Designing a minibinder against a Bacillaceae M23 peptidase

The target is an M23 peptidase from Bacillaceae, possibly just one domain of it. The site of interest is mostly helical, with a mix of hydrophobic, polar and charged side chains.

Target sequence: MVIDELIDVTNKRLSKIDELILMNANNTLKLIDLQIQSLNELEVQTEDEKVLSQLEQQVQQLKNNRIMFVLLNKYIVSNKLDDREKNILLNILKRV

Starting binder, 64 residues with two helices: PMSEEDRAELVRLFLALLLAVLDNPDPSDEDVRRAARKLADAIEEIQERQERREEAERRFRDDD

A model of the two together, with the target as the first chain:
Amino acid sequence: MVIDELIDVTNKRLSKIDELILMNANNTLKLIDLQIQSLNELEVQTEDEKVLSQLEQQVQQLKNNRIMFVLLNKYIVSNKLDDREKNILLNILKRV
Amino acid sequence: PMSEEDRAELVRLFLALLLAVLDNPDPSDEDVRRAARKLADAIEEIQERQERREEAERRFRDDD
């Protein structure tokens, strides 16, 4: 009885952690999308090619971070990624 | 499917990476690189264990 109750509480805590991670991931994705939009708007206003190249690099880094968080969240929540998704995730993680 | 212990480890490593990225936006930050490497290593270990389990299951089945 006490052991069964402890197991149930532990399982509920893991489910709540998954829910919090999903909610945080969705908020993070929204923030990343707003950051990309802000940088794209700045790119339109920028004439210096060196500054423009730096802005494009930052946008690409944000896009990679977005993909990383999507795949990590999927792996944790759904407990599986196919081989292509795992390779993409590992390549991004290794380049950080 | 990965075990609950493996998922808890991935959750901890994911949160560590998330916090490192939010605190240090510089992609060359050593803490960010270390957190990303630990997570990559954990994923590879889970993948290797899954491959060993699938190989063992094939020995019990005819259709693989």

Every structure and binding outcome here comes from prediction, and none from measurement. Substitutions are always in the binder. Each variant is made from, and compared with, the best design so far, called the template.

1. Q: V21Q puts an amide in place of a valine in helix 1. The starting binder has no reliable placement on the target, so its Val21 has no assignable contacts. Is the variant predicted to outperform it? A: Yes, it outperforms, and becomes the template. Gln21 hydrogen-bonds to target Asn65, which a valine side chain cannot do, and this probably helps locate the helix.

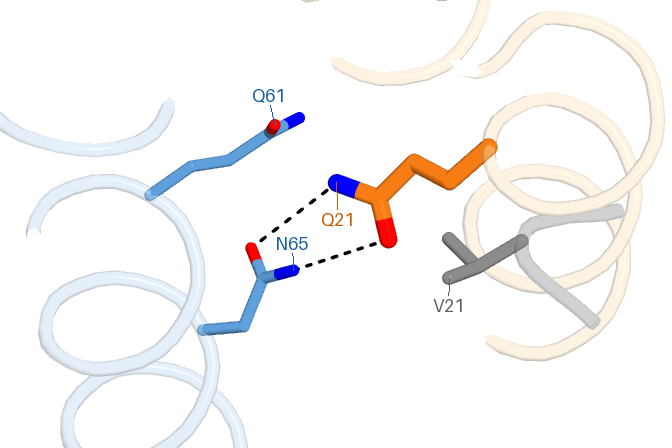
V21Q near target Gln61 and Asn65, with the old side chain gray, the new one orange and target residues blue. Throughout, dashed lines are the polar contacts of just the one model drawn; the text follows the consensus of the predictions, so the two can differ.

2. Q: A36M lengthens a helix 2 residue that rests against target Leu93 and Val96. Does it compromise predicted binding? A: No, it is an improvement, and is kept. Met36 packs against target Met68 and Leu93, while binder Val11 gains contact with target Ile76. The flexible methionine seems to fill hydrophobic space beyond alanine's reach.

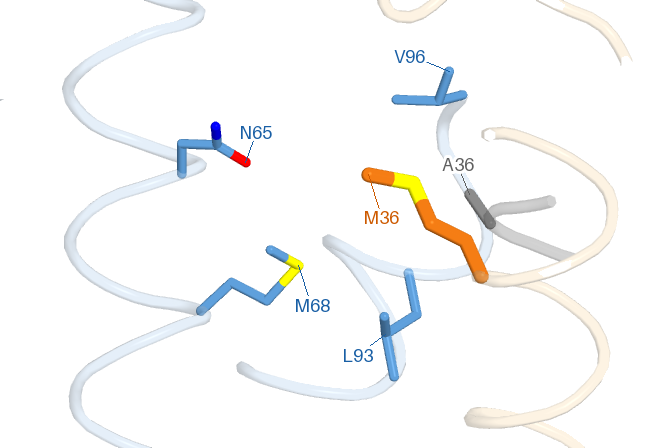
A36M beside target Asn65, Met68, Leu93 and Val96.

3. Q: L10M changes a helix 1 leucine lying against target Tyr75 and Ile76. R33E changes a helix 2 arginine that touches target Val96 and hydrogen-bonds to its backbone. Does the pair improve modelled binding? A: No, it is a large regression, and the template stays. No convincing complex emerges. Glutamate cannot donate arginine's hydrogen bond, and methionine may fit less snugly, but either could be responsible.

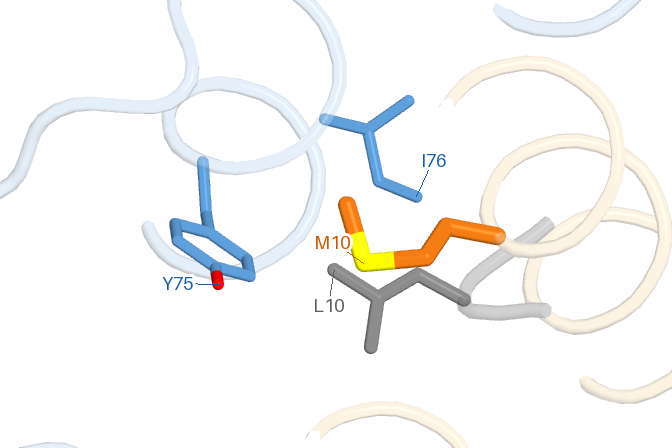
L10M with target Tyr75 and Ile76.

4. Q: R7L replaces a helix 1 arginine that forms a salt bridge with target Asp18 and contacts Ile76. I46V shortens a helix 2 residue grazing target Tyr75. What would you anticipate? A: A steep predicted decline, so neither is kept. The binder's placement becomes uncertain. The lost salt bridge is the likelier cause, although the substitutions are not tested separately.

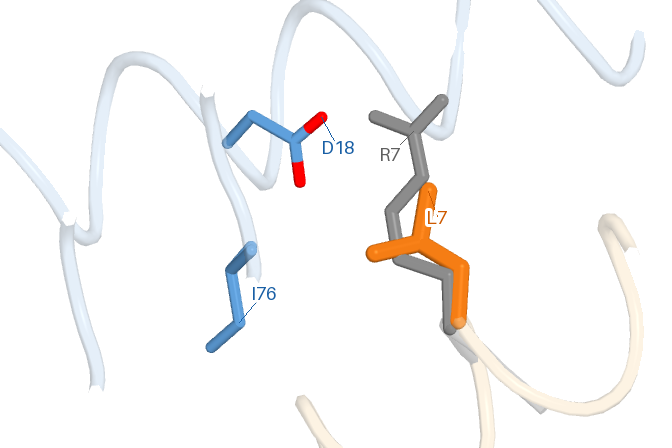
R7L with target Asp18 and Ile76, the variant overlaid on the earlier design's pose.

5. Q: A40N introduces an amide where a helix 2 alanine sits against target Leu93 and Lys94. Does this variant outperform the template? A: No, it is predicted to underperform badly and is dropped. It has no dependable docking, suggesting that asparagine is too bulky or too polar for this spot.

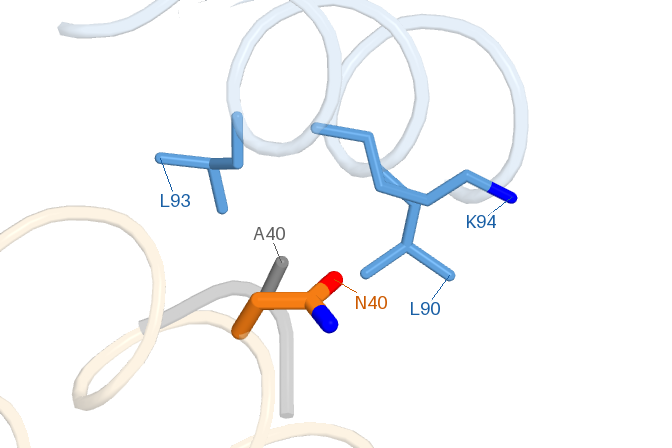
A40N beside target Leu90, Leu93 and Lys94.

6. Q: M2L alters a loop residue that contacts target Tyr75 and Asn79, with a hydrogen bond from its backbone to the latter. L17D alters a helix 1 leucine touching target Met68. Do they compromise predicted binding? A: Yes, severely, and the template stands. No trustworthy arrangement remains. Burying aspartate's charge against methionine is plausibly costly, though M2L may contribute.

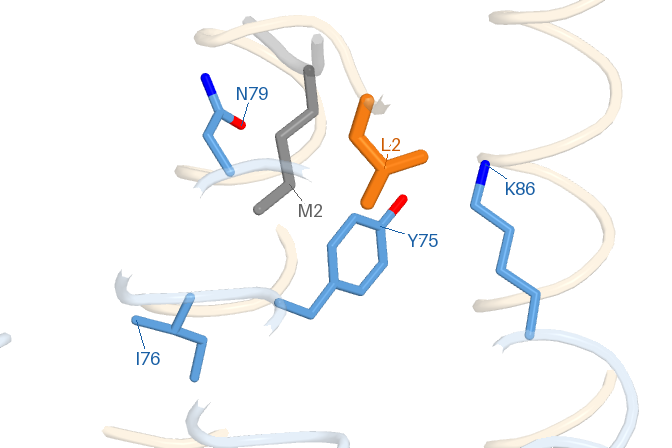
M2L with target Tyr75, Ile76, Asn79 and Lys86, the variant superimposed on the earlier design's pose.

7. Q: Q21K replaces the glutamine bonded to target Asn65. E44D shortens a helix 2 glutamate that lies against target Leu90 and forms a salt bridge with Lys94. Is this an improvement? A: No, computed binding regresses sharply, and both are discarded. Asp44 retains both contacts, whereas Lys21 only brushes target Asn65. That points to the missing hydrogen bond, without clearing E44D.

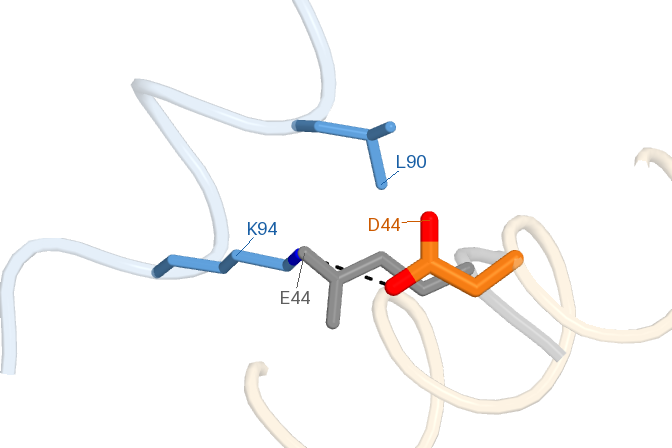
E44D with target Leu90 and Lys94.

8. Q: A40I puts a branched hydrophobic side chain in place of the alanine against target Leu93 and Lys94. What outcome would you expect? A: A large decline in predicted binding, so alanine stays. The binder again lacks a credible placement. Since polar and hydrophobic replacements both fare badly, size is probably the constraint.

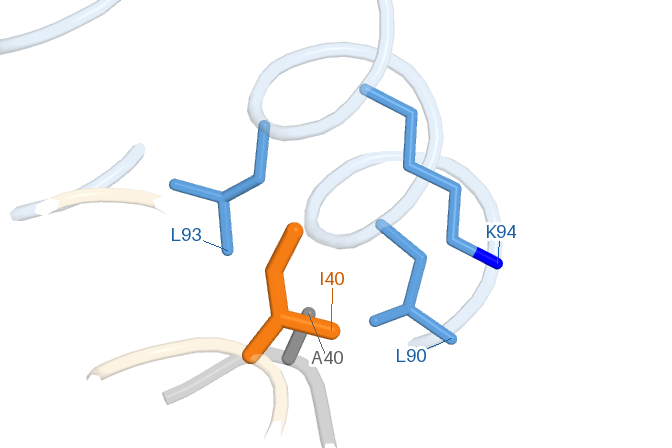
A40I beside target Leu90, Leu93 and Lys94.

9. Q: L18E puts a charge at a helix 1 position touching target Phe69. Q47S shortens a helix 2 residue resting on target Lys86. Does this variant outperform the template? A: Yes, it is predicted to, and both carry forward. Glu18 still contacts target Phe69, and Ser47 hydrogen-bonds to target Lys86, although binder Arg7 stops packing against target Ile76. The new bond may help, but the credit belongs to the pair.

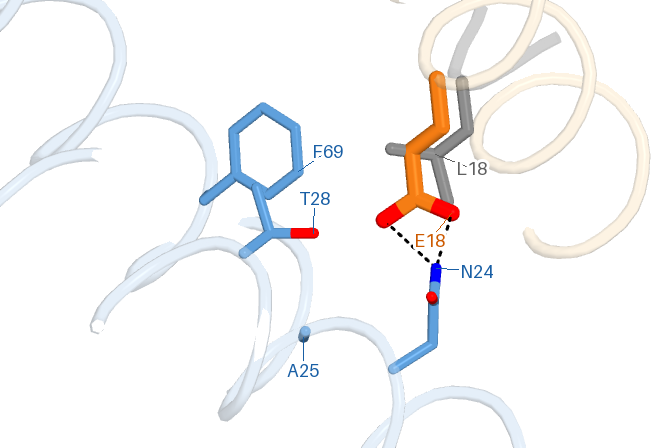
L18E near target Asn24, Ala25, Thr28 and Phe69.

10. Q: F14V removes a helix 1 ring that contacts target Phe69, Leu72, Asn73 and Ile76. S28N changes a loop residue with no lasting target contact. Do they compromise modelled binding? A: No, they improve it and join the template. Val14 keeps target Leu72 and Ile76, and Asn28 skims target Val96. Binder Leu17 now reaches target Phe69, and binder Glu18 hydrogen-bonds to target Thr28. Removing the ring may let helix 1 settle better, though S28N could also matter.

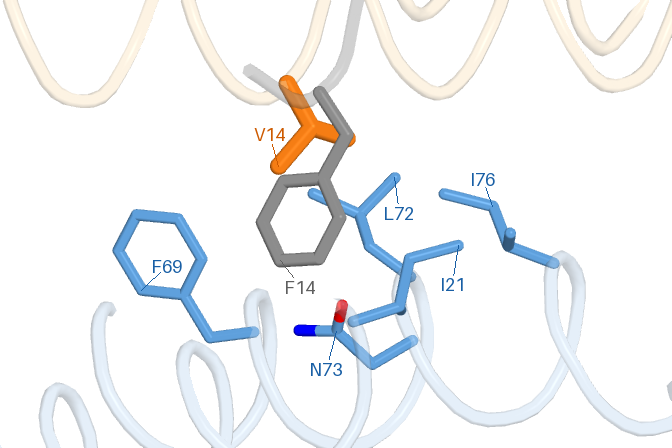
F14V among target Ile21, Phe69, Leu72, Asn73 and Ile76.

11. Q: A56L enlarges a helix 2 residue that makes no consistent contact with the target. Does it represent an improvement? A: No; predicted binding is neither better nor worse, and the template is unchanged. Leu56 also stays off the target, which likely explains the result. Binder Val14 gains contact with target Phe69, to no evident benefit.

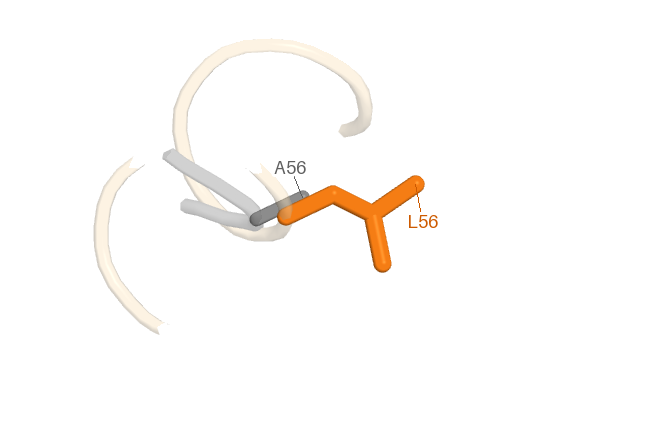
A56L, with no target residue near enough to draw.

12. Q: V11I enlarges a helix 1 residue against target Ile76, while E45R reverses a helix 2 charge with no regular target partner. What would you anticipate? A: Essentially no predicted change, so neither is adopted. Ile11 adds contact with target Ile21, and Arg45 remains unengaged. Binder Gln50 packs against target Tyr75 and hydrogen-bonds to it and to the backbone of target Asn79. These added contacts do not explain the level result.

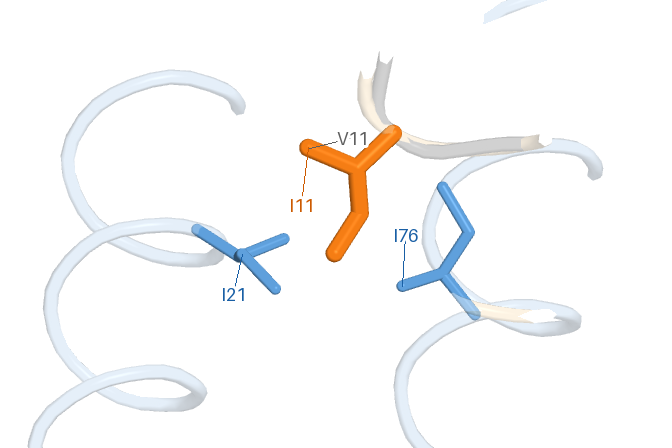
V11I with target Ile21 and Ile76.

13. Q: E18Y replaces a glutamate that now hydrogen-bonds to target Asn24 and Thr28 and leans on Phe69. Does the variant outperform the template? A: No, it underperforms in the prediction, and glutamate stays. Tyr18 touches target Asn24 and Thr28 but loses the hydrogen bonds and the Phe69 contact. This polar patch apparently rewards hydrogen bonding more than bulk.

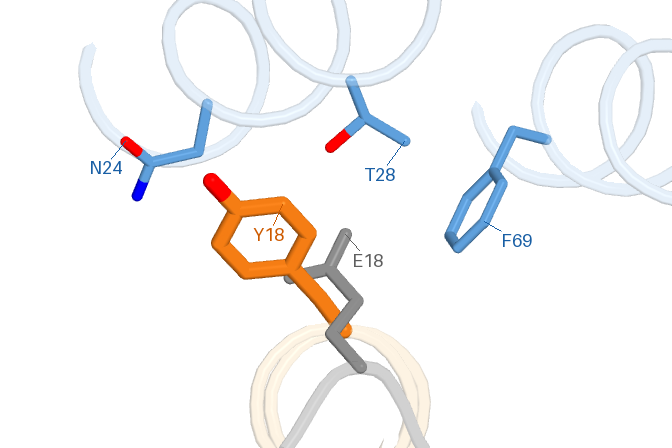
E18Y beside target Asn24, Thr28 and Phe69.

14. Q: L17Q replaces the leucine against target Met68 and Phe69. Q21E replaces the glutamine that bonds to target Asn65 and now touches Phe69 too. Do they compromise predicted binding? A: Yes, they do, and are set aside. Glu21 preserves both contacts, but Gln17 loses target Met68. Gains elsewhere, from binder Met2 to target Asn79 and binder Arg7 to target Ile76, do not compensate. Poorer hydrophobic packing is a likely cause, though the new charge may also cost something.

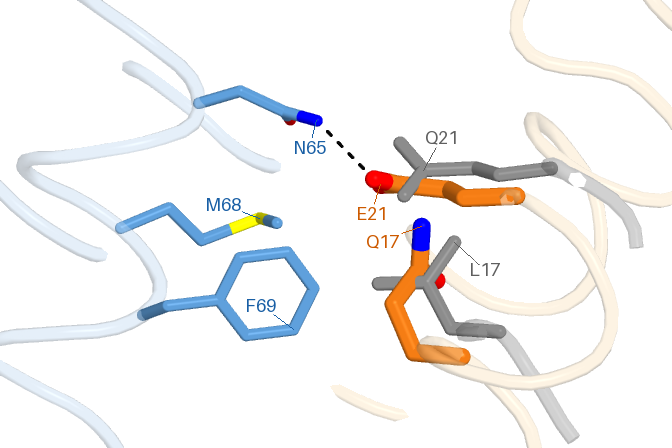
Q21E and L17Q with target Asn65, Met68 and Phe69.

15. Q: D64S removes a side-chain charge from the binder's terminal loop residue, which has no persistent target contact. Is this an improvement? A: No; computed binding is about the same, and the template holds. Ser64 finds no partner either, so the position probably matters little to the interface.

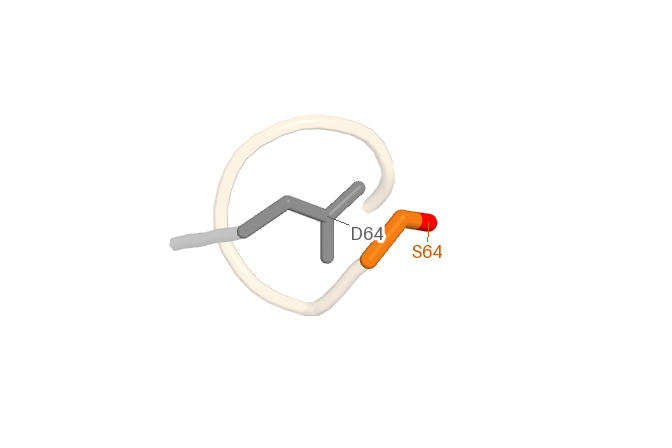
D64S, with the old binder overlaid on the new pose and no target residue close enough to show.

16. Q: R7S replaces the arginine that pairs with target Asp18 and hydrogen-bonds to the backbone of target Ile76. E44R replaces the glutamate that touches target Leu90 and pairs with Lys94. What outcome would you expect? A: A large predicted decline, and both are rejected. Both salt bridges vanish, with Ser7 only grazing target Ile76 and Arg44 target Leu90. Binder Leu17 and Gln21 lose target Phe69, and binder Ala40 loses target Lys94. One or both charge pairs may hold the wider interface in register.

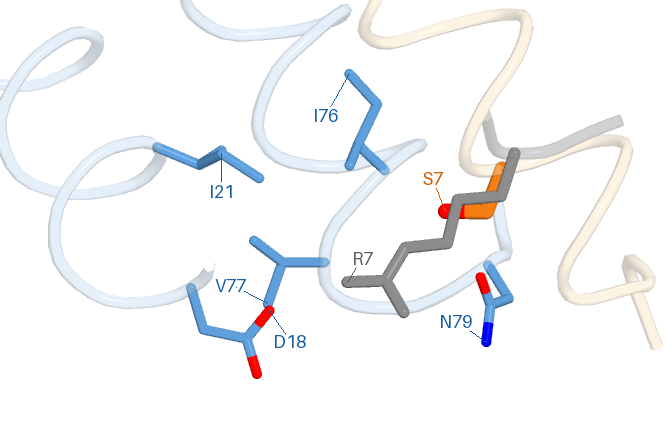
R7S near target Asp18, Ile21, Ile76, Val77 and Asn79.

17. Q: E18V replaces the glutamate bonded to target Asn24 and Thr28 and touching Phe69. S47Q restores glutamine where serine bonds to target Lys86. Does this variant outperform the template? A: No, it is predicted to underperform and is not kept. Val18 contacts target Phe69 and Gln47 contacts target Lys86, but neither makes the hydrogen bonds. Packing alone seems a poorer substitute at one or both positions.

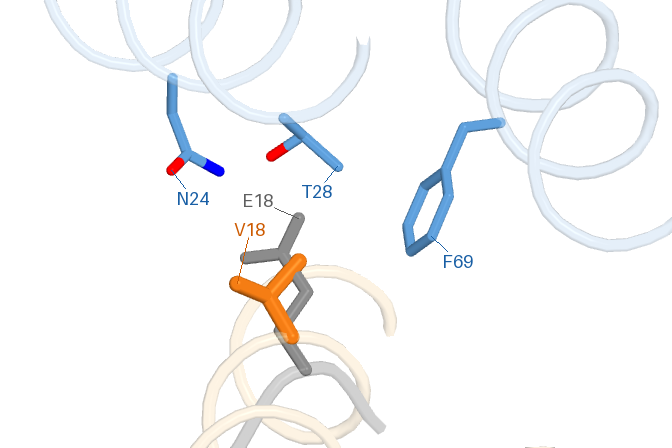
E18V with target Asn24, Thr28 and Phe69.

18. Q: M36A trims the methionine against target Met68 and Leu93. Q50F places a ring at a helix 2 position in faint contact with target Tyr75 and Lys86. Do they compromise modelled binding? A: Yes, greatly, and the template stays. Ala36 keeps only target Leu93, Phe50 finds no stable partner, and binder Leu17 and Gln21 lose target Phe69, though binder Arg7 regains packing against target Ile76. The earlier gain from A36M alone makes the lost methionine the likelier cause.

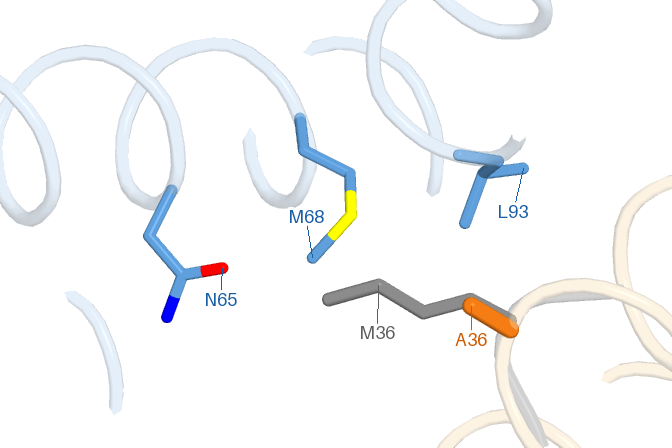
M36A beside target Asn65, Met68 and Leu93.

The best design overall is variant 10, which carries F14V, L18E, V21Q, S28N, A36M and Q47S. It is predicted to bind far better than the starting binder, with a confidently modelled interface.

Final sequence: PMSEEDRAELVRLVLALELAQLDNPDPNDEDVRRAMRKLADAIEEISERQERREEAERRFRDDD

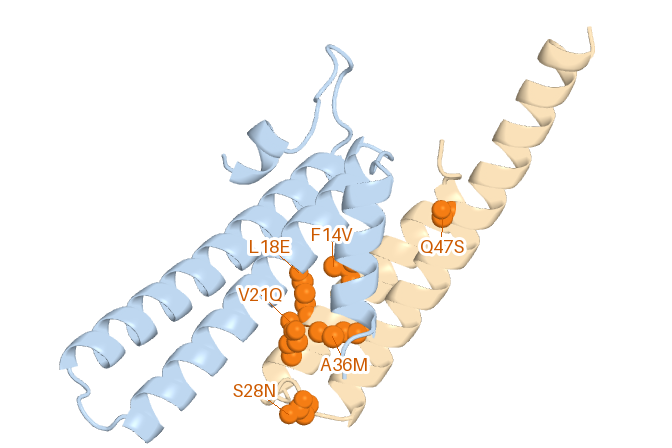
The whole final complex, with the target pale blue, the binder pale orange and side chains that differ from the start as orange spheres.

What does this target want from a binder? The predictions favor a hydrophobic center with carefully sized side chains. On helix 1, binder Leu10, Val11, Val14 and Leu17 together cover target Met68, Phe69, Leu72, Tyr75 and Ile76. On helix 2, a long Met36 spans target Met68 and Leu93, Leu39 and Ile43 extend the packing, and a small Ala40 fits against target Leu93 and Lys94.

Around that center they favor matched polar partners: binder Arg7 for target Asp18, Glu44 for target Lys94, Gln21 for target Asn65, Glu18 for target Asn24 and Thr28, Ser47 for target Lys86, and Arg33 for the backbone of target Val96. The evidence is cleanest for binder positions 18, 21, 36 and 40, each changed on its own.

The predictions argue against enlarging binder Ala40 or giving up the hydrogen bonds of Glu18. Paired substitutions also caution against shrinking Met36, making Leu17 polar, putting lysine at position 21, or removing or reversing the charges at positions 7, 33 and 44. Changes away from the interface, as at binder positions 56 and 64, offer no predicted gain.